Substitutions in a minibinder against cobalt-precorrin 5A hydrolase

A loop methionine sits at the center of this site on cobalt-precorrin 5A hydrolase from Burkholderiaceae. Two helices of a 91-residue minibinder gather around it and extend across neighboring loops and a strand. All structures and binding effects described here are computed, not measured.

Target sequence: MKQFSIGIGCRQQVSAEAIEAAVLATLGKLGVQGANAFESIASISTIDSKAREPGLLTFCARHALMLHSFSREAIAACPGGMLRATASKAVQARFGVDGICEPCALLGAPGGSLVAGKTASPGVTVAIACLAEFCTQAPGARRLNPTTRT

Starting binder: MNLKMVKKMFEDMEKELKKSFKETGDPYADIRINNLRKSYAQFLDWHKDGVSKKILIKFLRRVIDVWVAPFLPKRLVKKFYRILKKIENAN

Computed backbone of the complex, before any changes:
């Protein structure tokens, strides 16, 4: 069952192996483990500026995963993204890794909800949203605004 | 790989999804259609870059599973899986 949208923030020149480890660790928080863990993934999402990172492309091709990228504007419009847009310059300089994964997970899961918040590892942040059609959603869970532009 | 068949499949999937979203009033319709279009662009990039047919077929099945199957009647979804099988079996 392909039920999870994975949002990824990553540094320049991150390895595919670092991304794999980060994704597996975050799926492990949901009790998803083992050789078929990547089969639970519907799509991978990141910011436009990271869409061509070789490690990310290798990871996606290796597992036949859809990779979507979203504009800074779409990310800033998501719940949580607006808070990042008002942050100090020092925090904004770090946005490439820290401010990306949760909004991207939601953008890849229209109508879904965040089920694993940001998990940080060296050079990689990961968040997981569950697609609405596959998962029961808790009241008050963070959701993509239907009018958010992609 | 038969690129004409893939293009036609994506065009037909988009057409059927738009009908479904209009009938149901899906508030995420534009985002879902954009995600489908991004998947087609990724397929073209991967094909151009020499990604194997095995990986491309697995990718296209994932596209149907995620962006199409939840929103269309089972008979139309079965039609798209049959088209994918023809794409897989074509030389």
């Amino acid at each position: 069952m392909k039920q999870f949208s994975i949002g990824i923030g990553c540094r320049q020149q991150v390895s595919a192996e670092a991304i794999e480890a980060a994704v597996l660790a975050t799926l492990g928080k949901l009790g998803v483990q083992g050789a078929n863990a990547f089969e639970s993934i519907a799509s991978i999402s990141t910011i436009d500026s990271k869409a061509r990172e070789p490690g990310l492309l290798t990871f996606c091709a290796r597992h036949a995963l859809m990779l979507h990228s979203f504009s800074r504007e779409a990310i800033a419009a998501c719940p949580g993204g607006m808070l990042r847009a008002t942050a100090s310059k020092a925090v904004q300089a770090r946005f490439g890794v820290d401010g990306i994964c949760e909004p991207c997970a939601l953008l890849g899961a229209p109508g879904g909800s965040l089920v694993a918040g940001k998990t940080a590892s060296p050079g990689v942040t990961v968040a997981i949203a569950c697609l609405a059609e596959f998962c029961t959603q808790a009241p008050g869970a963070r959701r993509l605004n239907p009018t958010t532009r992609t | 790989m038969n690129l004409k068949m893939v293009k036609k499949m994506f065009e037909d999937m988009e057409k059927e999804l738009k009908k479904s979203f209009k009938e149901t009033g899906d508030p995420y319709a534009d985002i879902r259609i954009n995600n489908l279009r991004k998947s087609y662009a990724q397929f073209l990039d991967w094909h151009k870059d020499g990604v194997s047919k095995k990986i491309l077929i697995k990718f296209l099945r994932r596209v149907i599973d995620v962006w199409v199957a939840p929103f269309l009647p089972k008979r139309l979804v079965k039609k798209f899986y049959r088209i994918l099988k023809k794409i897989e079996n074509a030389n």

That methionine is the target's Met66. Each trial makes substitutions in the template, the best binder so far, and is judged against it.

Problem: Does p.Arg62Leu make this a better binder?

Solution: No, it is predicted to be far worse. On binder helix 3, Arg62 forms a salt bridge with target Glu39 and hydrogen bonds to the backbone of Ile41, His63 and Ala64. Leucine still rests against target Lys2, Leu65 and Met66, so the missing polar tip is the likely cause.

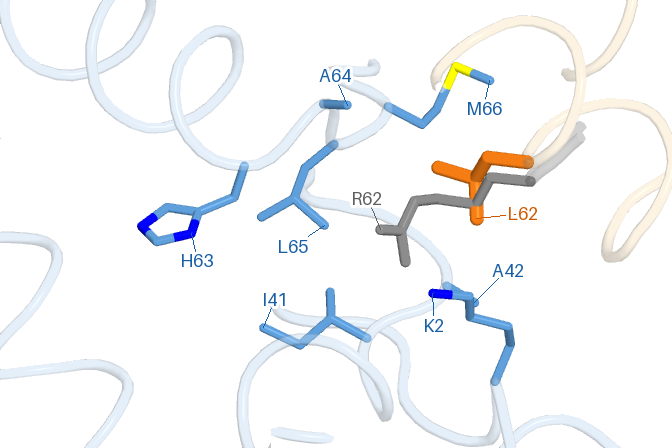
The p.Arg62Leu site, with the old side chain gray, the new one orange, and target residues including Ile41 and Met66 blue. The close-ups each come from a single predicted structure, whose polar contacts are dashed; some don't hold up in repeat predictions, and the text doesn't count them.

Problem: True or false: p.Tyr28Val strengthens binding.

Solution: False; predicted binding weakens. From a binder loop, Tyr28 covers target Pro110, Gly111 and Pro146 and hydrogen bonds to the Leu144 backbone. Valine keeps only Pro110, apparently too short to span this patch.

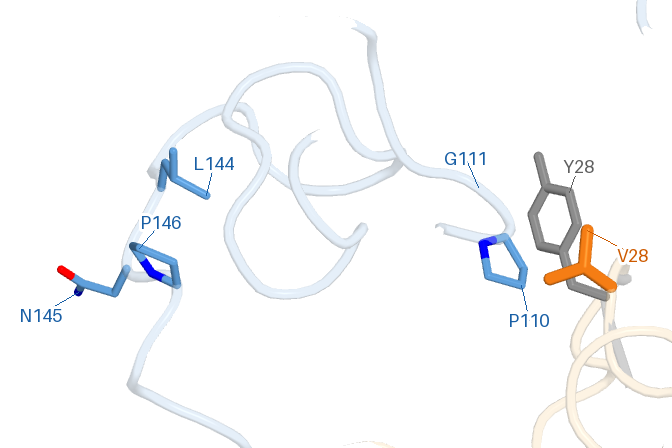
The p.Tyr28Val site with target Pro110, Leu144 and Pro146.

Problem: Is p.Asp65Val predicted to strengthen or weaken binding?

Solution: It is predicted to weaken it greatly. Asp65 on binder helix 3 pairs with target Lys2, while the variant cannot be placed reliably on the target. A hydrophobic side chain that branches near the backbone may suit this helical position poorly.

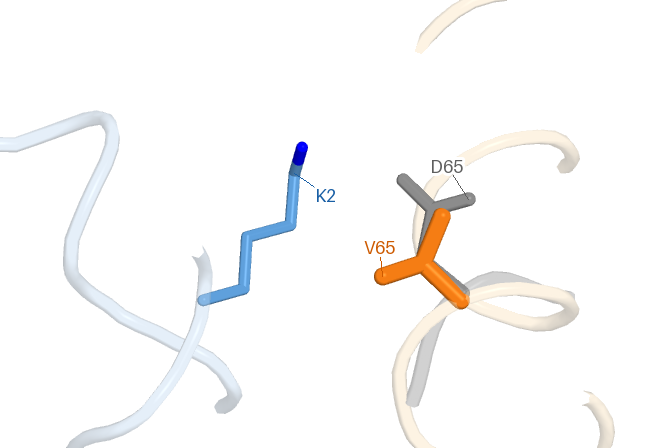
The p.Asp65Val variant overlaid on the template's pose, with target Lys2.

Problem: Is p.Gln42Tyr neutral for binding?

Solution: No, it is predicted to be very detrimental. Gln42 on binder helix 2 hydrogen bonds to the backbone of target Leu65 and Leu67 and touches Met66. Tyrosine merely leans on Leu67. Its ring probably cannot replace an amide that both donates and accepts hydrogen bonds.

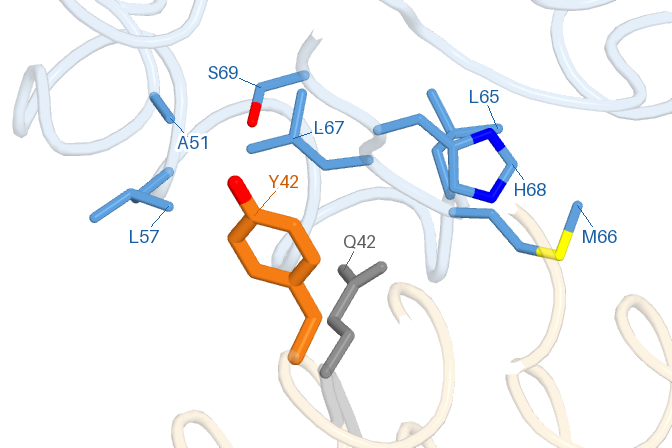
The p.Gln42Tyr site with target Leu65, Met66 and Leu67.

Problem: Does p.Asn35Gln improve the binder?

Solution: Yes, it is predicted to. Asn35 on binder helix 2 only grazes target His68, Phe70, Leu107 and Pro110. Glutamine settles against His68, plausibly thanks to its extra carbon, and joins the template.

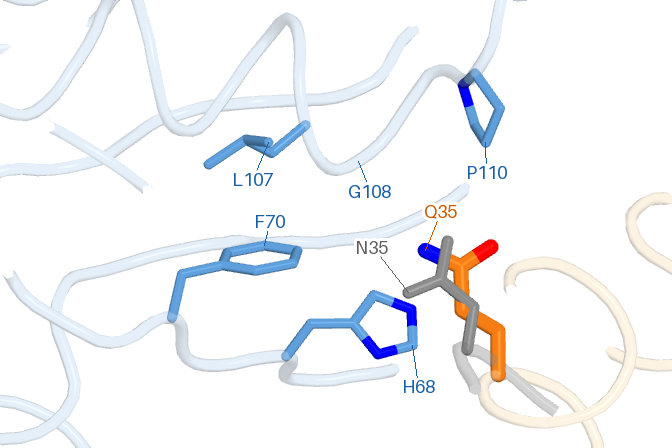
The p.Asn35Gln site with target His68, Phe70 and Leu107.

Problem: True or false: p.Ile55Val tightens binding.

Solution: False; computed binding becomes much weaker. Both side chains touch target Ala64 from binder helix 3, though the binder's Arg62 loses contact with target Met66. These contacts do not explain so large a drop.

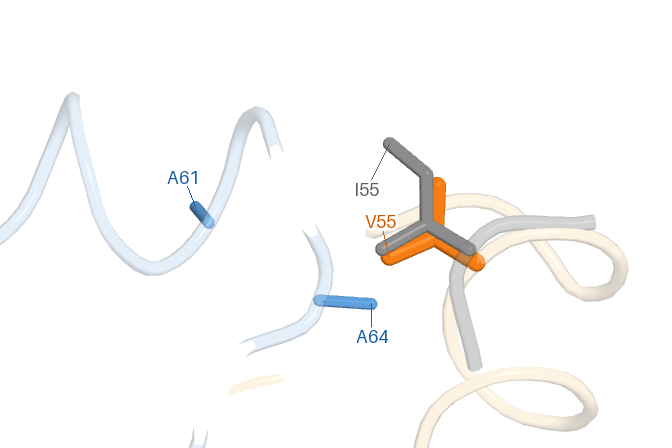
The p.Ile55Val site with target Ala61 and Ala64.

Problem: Is p.Lys38Gln expected to strengthen or weaken binding?

Solution: It is expected to strengthen it. In the template, Lys38 on helix 2 just brushes target Ser69. Glutamine hydrogen bonds to that residue's backbone and lies against His68, suggesting that an amide suits this strand. The binder's Gln35 and Ser39 also gain hydrogen bonds, and Gln38 is carried forward.

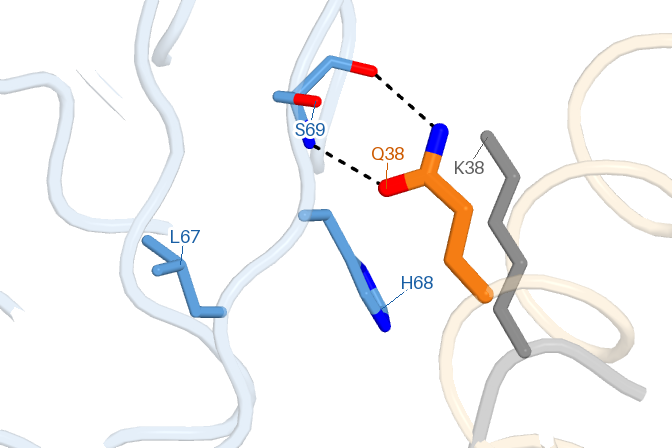
The p.Lys38Gln site with target Leu67, His68 and Ser69.

Problem: Is combining p.Ile31Val and p.Ser39Leu neutral?

Solution: No, the pair is predicted to be highly detrimental. On binder helix 2, Val31 nearly loses isoleucine's contact with target Pro110. Leu39 trades serine's hydrogen bond to target His68 for packing against Met66 and His68. Either substitution, or both, could be responsible.

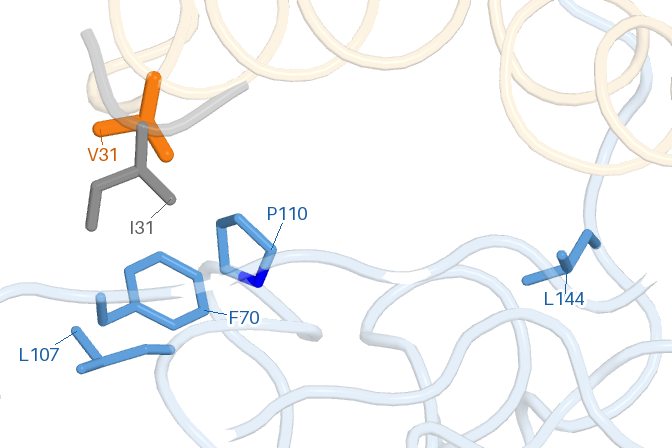
The p.Ile31Val site with target Phe70, Leu107 and Pro110.

Problem: Do p.Tyr28Arg and p.Asp30Asn together make a better binder?

Solution: No, a worse one is predicted. In the binder loop, arginine retains target Pro110 and Gly111 but loses tyrosine's contacts with Leu144, Asn145 and Pro146. Binder position 30, on helix 2, has no lasting contact either way. Losing the ring is a plausible cause, though this trial cannot separate the two.

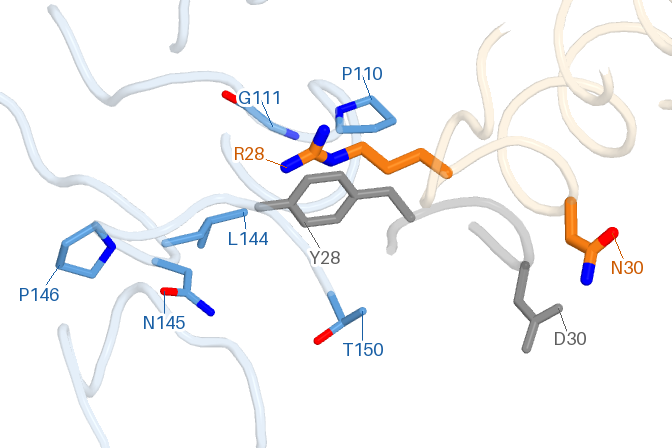
The p.Tyr28Arg and p.Asp30Asn sites with target Pro110, Leu144 and Pro146.

Problem: True or false: p.Trp46Met plus p.Trp67Ile strengthens binding.

Solution: True, modelled binding improves. On binder helix 2, Trp46 touches target Cys60, Ala61 and Ala64, whereas methionine keeps only Ala61. On helix 3, Trp67 touches target Ala42, Met66, His68 and Leu131, whereas isoleucine keeps only Met66. Smaller side chains may let the helices seat better, since binder Asp45 and Lys58 gain salt bridges to target Arg52 and Glu39, respectively. Both substitutions enter the template, with their separate contributions unknown.

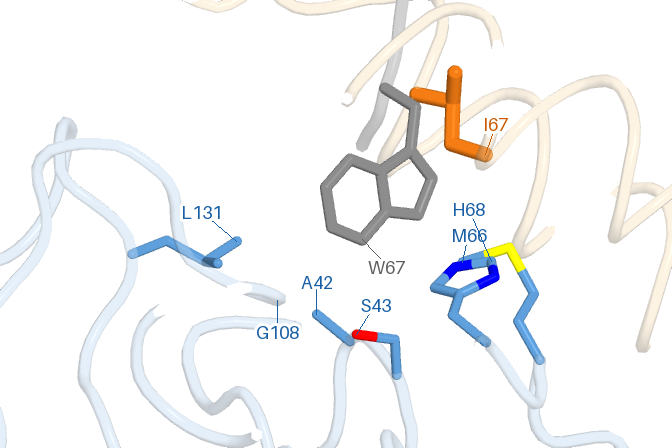
The p.Trp67Ile site with target Ala42, Met66 and His68.

Problem: Is p.Asp65Glu predicted to strengthen or weaken binding?

Solution: Neither; predicted binding stays about the same. The longer acid on binder helix 3 preserves the salt bridge to target Lys2 and adds packing against it, with no evident benefit. The template keeps aspartate.

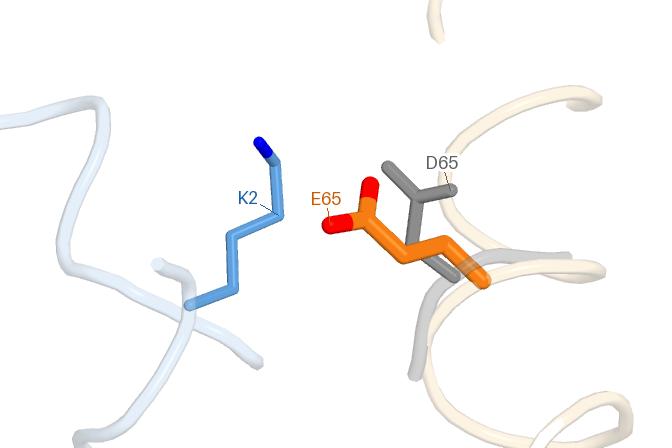
The p.Asp65Glu site with target Lys2.

Problem: Is pairing p.Gln38Met with p.Arg62Lys neutral?

Solution: Yes, it is predicted to be. Binder Met38 replaces hydrogen bonds to target Ser69 with packing against His68 and Ser69. Binder Lys62 loses arginine's salt bridge and packing but hydrogen bonds to target Gln3 and the backbone of Glu39 and Ile41. Gains and losses may cancel, and neither substitution is kept.

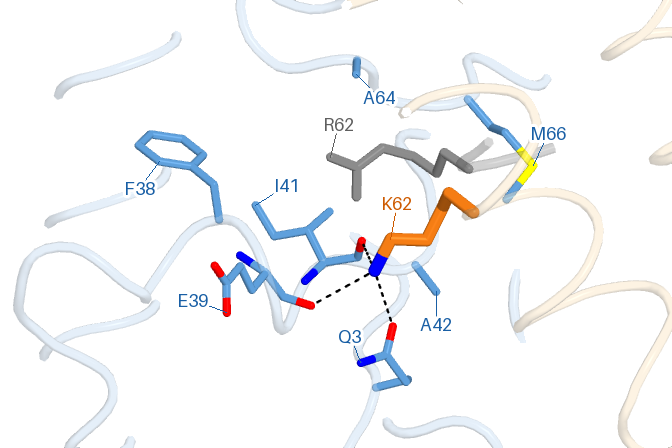
The p.Arg62Lys site with target Gln3, Glu39 and Ile41.

Problem: Does p.Phe59Leu make a better binder?

Solution: No, it is computed to be about the same. Phe59 on binder helix 3 spans target Ala64, Leu65 and Met66. Leucine reaches only Met66, which may be enough here. Phenylalanine stays.

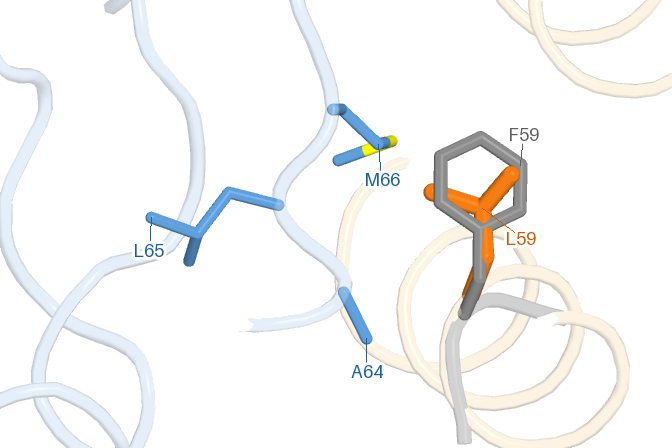
The p.Phe59Leu site with target Ala64, Leu65 and Met66.

Problem: True or false: p.Gln35Leu strengthens binding.

Solution: False; predicted binding is essentially unchanged. Leucine keeps glutamine's contact with target His68 and adds Phe70, suggesting that packing matters more than polarity at this spot on binder helix 2. The template retains glutamine.

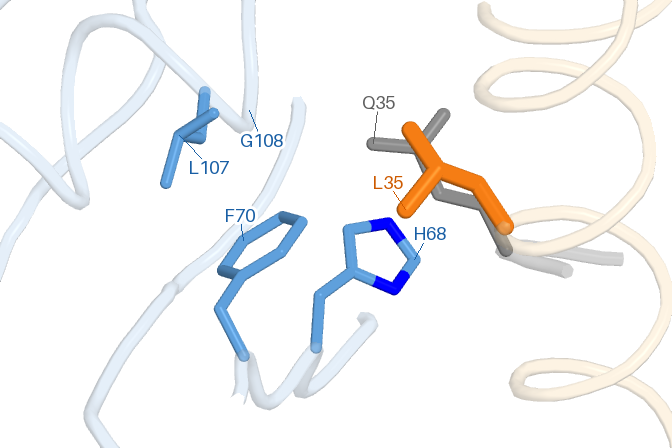
The p.Gln35Leu site with target His68 and Phe70.

Problem: Is p.Asp65Gln expected to strengthen or weaken binding?

Solution: Neither; little change is expected. Glutamine rests against target Lys2 without aspartate's salt bridge, so the charge appears dispensable. The template is unchanged.

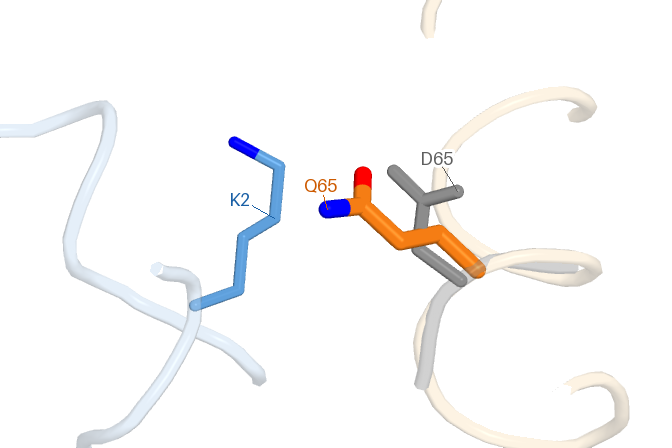
The p.Asp65Gln site with target Lys2.

Problem: Is p.Asp65Ile a neutral change?

Solution: No, it is predicted to be severely detrimental. Aspartate pairs with target Lys2, but this variant has no dependable bound arrangement to inspect. Isoleucine resembles valine in being hydrophobic and branched near the backbone, and either property could explain why both fare worse than glutamate and glutamine.

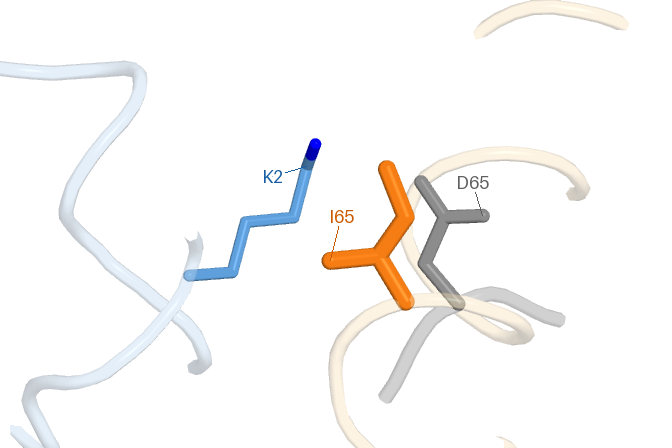
The p.Asp65Ile variant overlaid on the template's pose, with target Lys2.

Problem: Does p.Arg32Phe improve the binder?

Solution: No, the prediction is much the same. Arg32 on binder helix 2 scarcely reaches target Pro110. Phenylalanine lies against it, as aromatic rings often do with proline, but the contact seems to add little and the substitution is not kept.

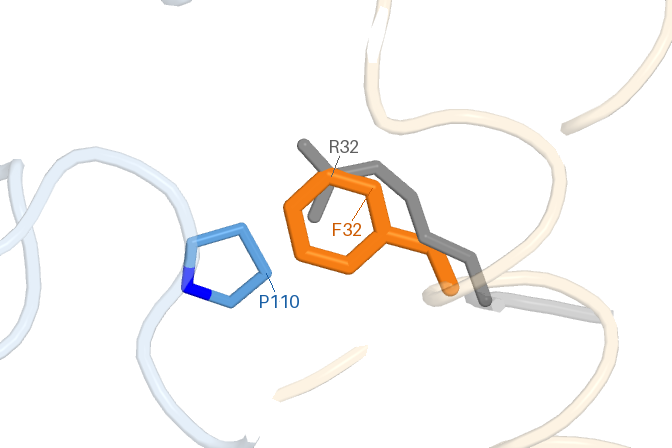
The p.Arg32Phe site with target Pro110.

The best design carries p.Asn35Gln, p.Lys38Gln, p.Trp46Met and p.Trp67Ile. It ranks far above the start in predicted binding, and its interface is modelled with confidence.

Final binder: MNLKMVKKMFEDMEKELKKSFKETGDPYADIRINQLRQSYAQFLDMHKDGVSKKILIKFLRRVIDVIVAPFLPKRLVKKFYRILKKIENAN

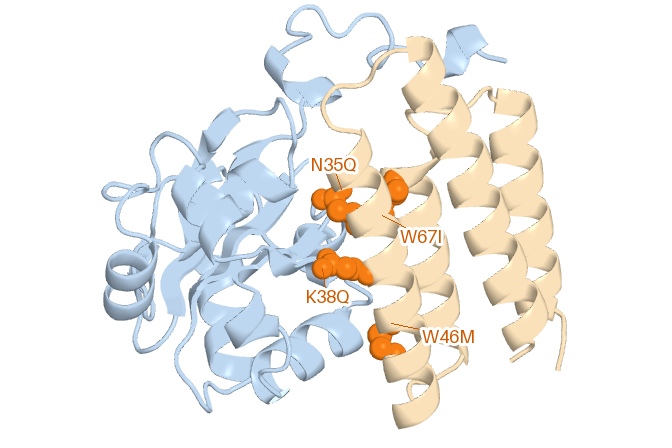
The final complex, with the target pale blue, the binder pale orange, and side chains that differ from the start as orange spheres.

The predictions favor a binder that surrounds target Met66 with hydrophobic side chains, here at positions 59, 63, 66 and 67, and offers polar groups to the nearby backbone. Glutamines at binder positions 38 and 42 serve the target stretch from Leu65 to Ser69, while a long, positively charged residue at 62 reaches target Glu39 and Ile41. Binder position 35 does well with glutamine or leucine against target His68, position 28 with tyrosine, and 55 with isoleucine. Position 65 prefers a polar residue, charged or not, and methionine with isoleucine at 46 and 67 outranks two tryptophans.

On the binder, the predictions argue against leucine at 62, tyrosine at 42, valine at 28 or 55, and valine or isoleucine at 65. They also disfavor Val31 with Leu39 and Arg28 with Asn30, each tested only as a pair.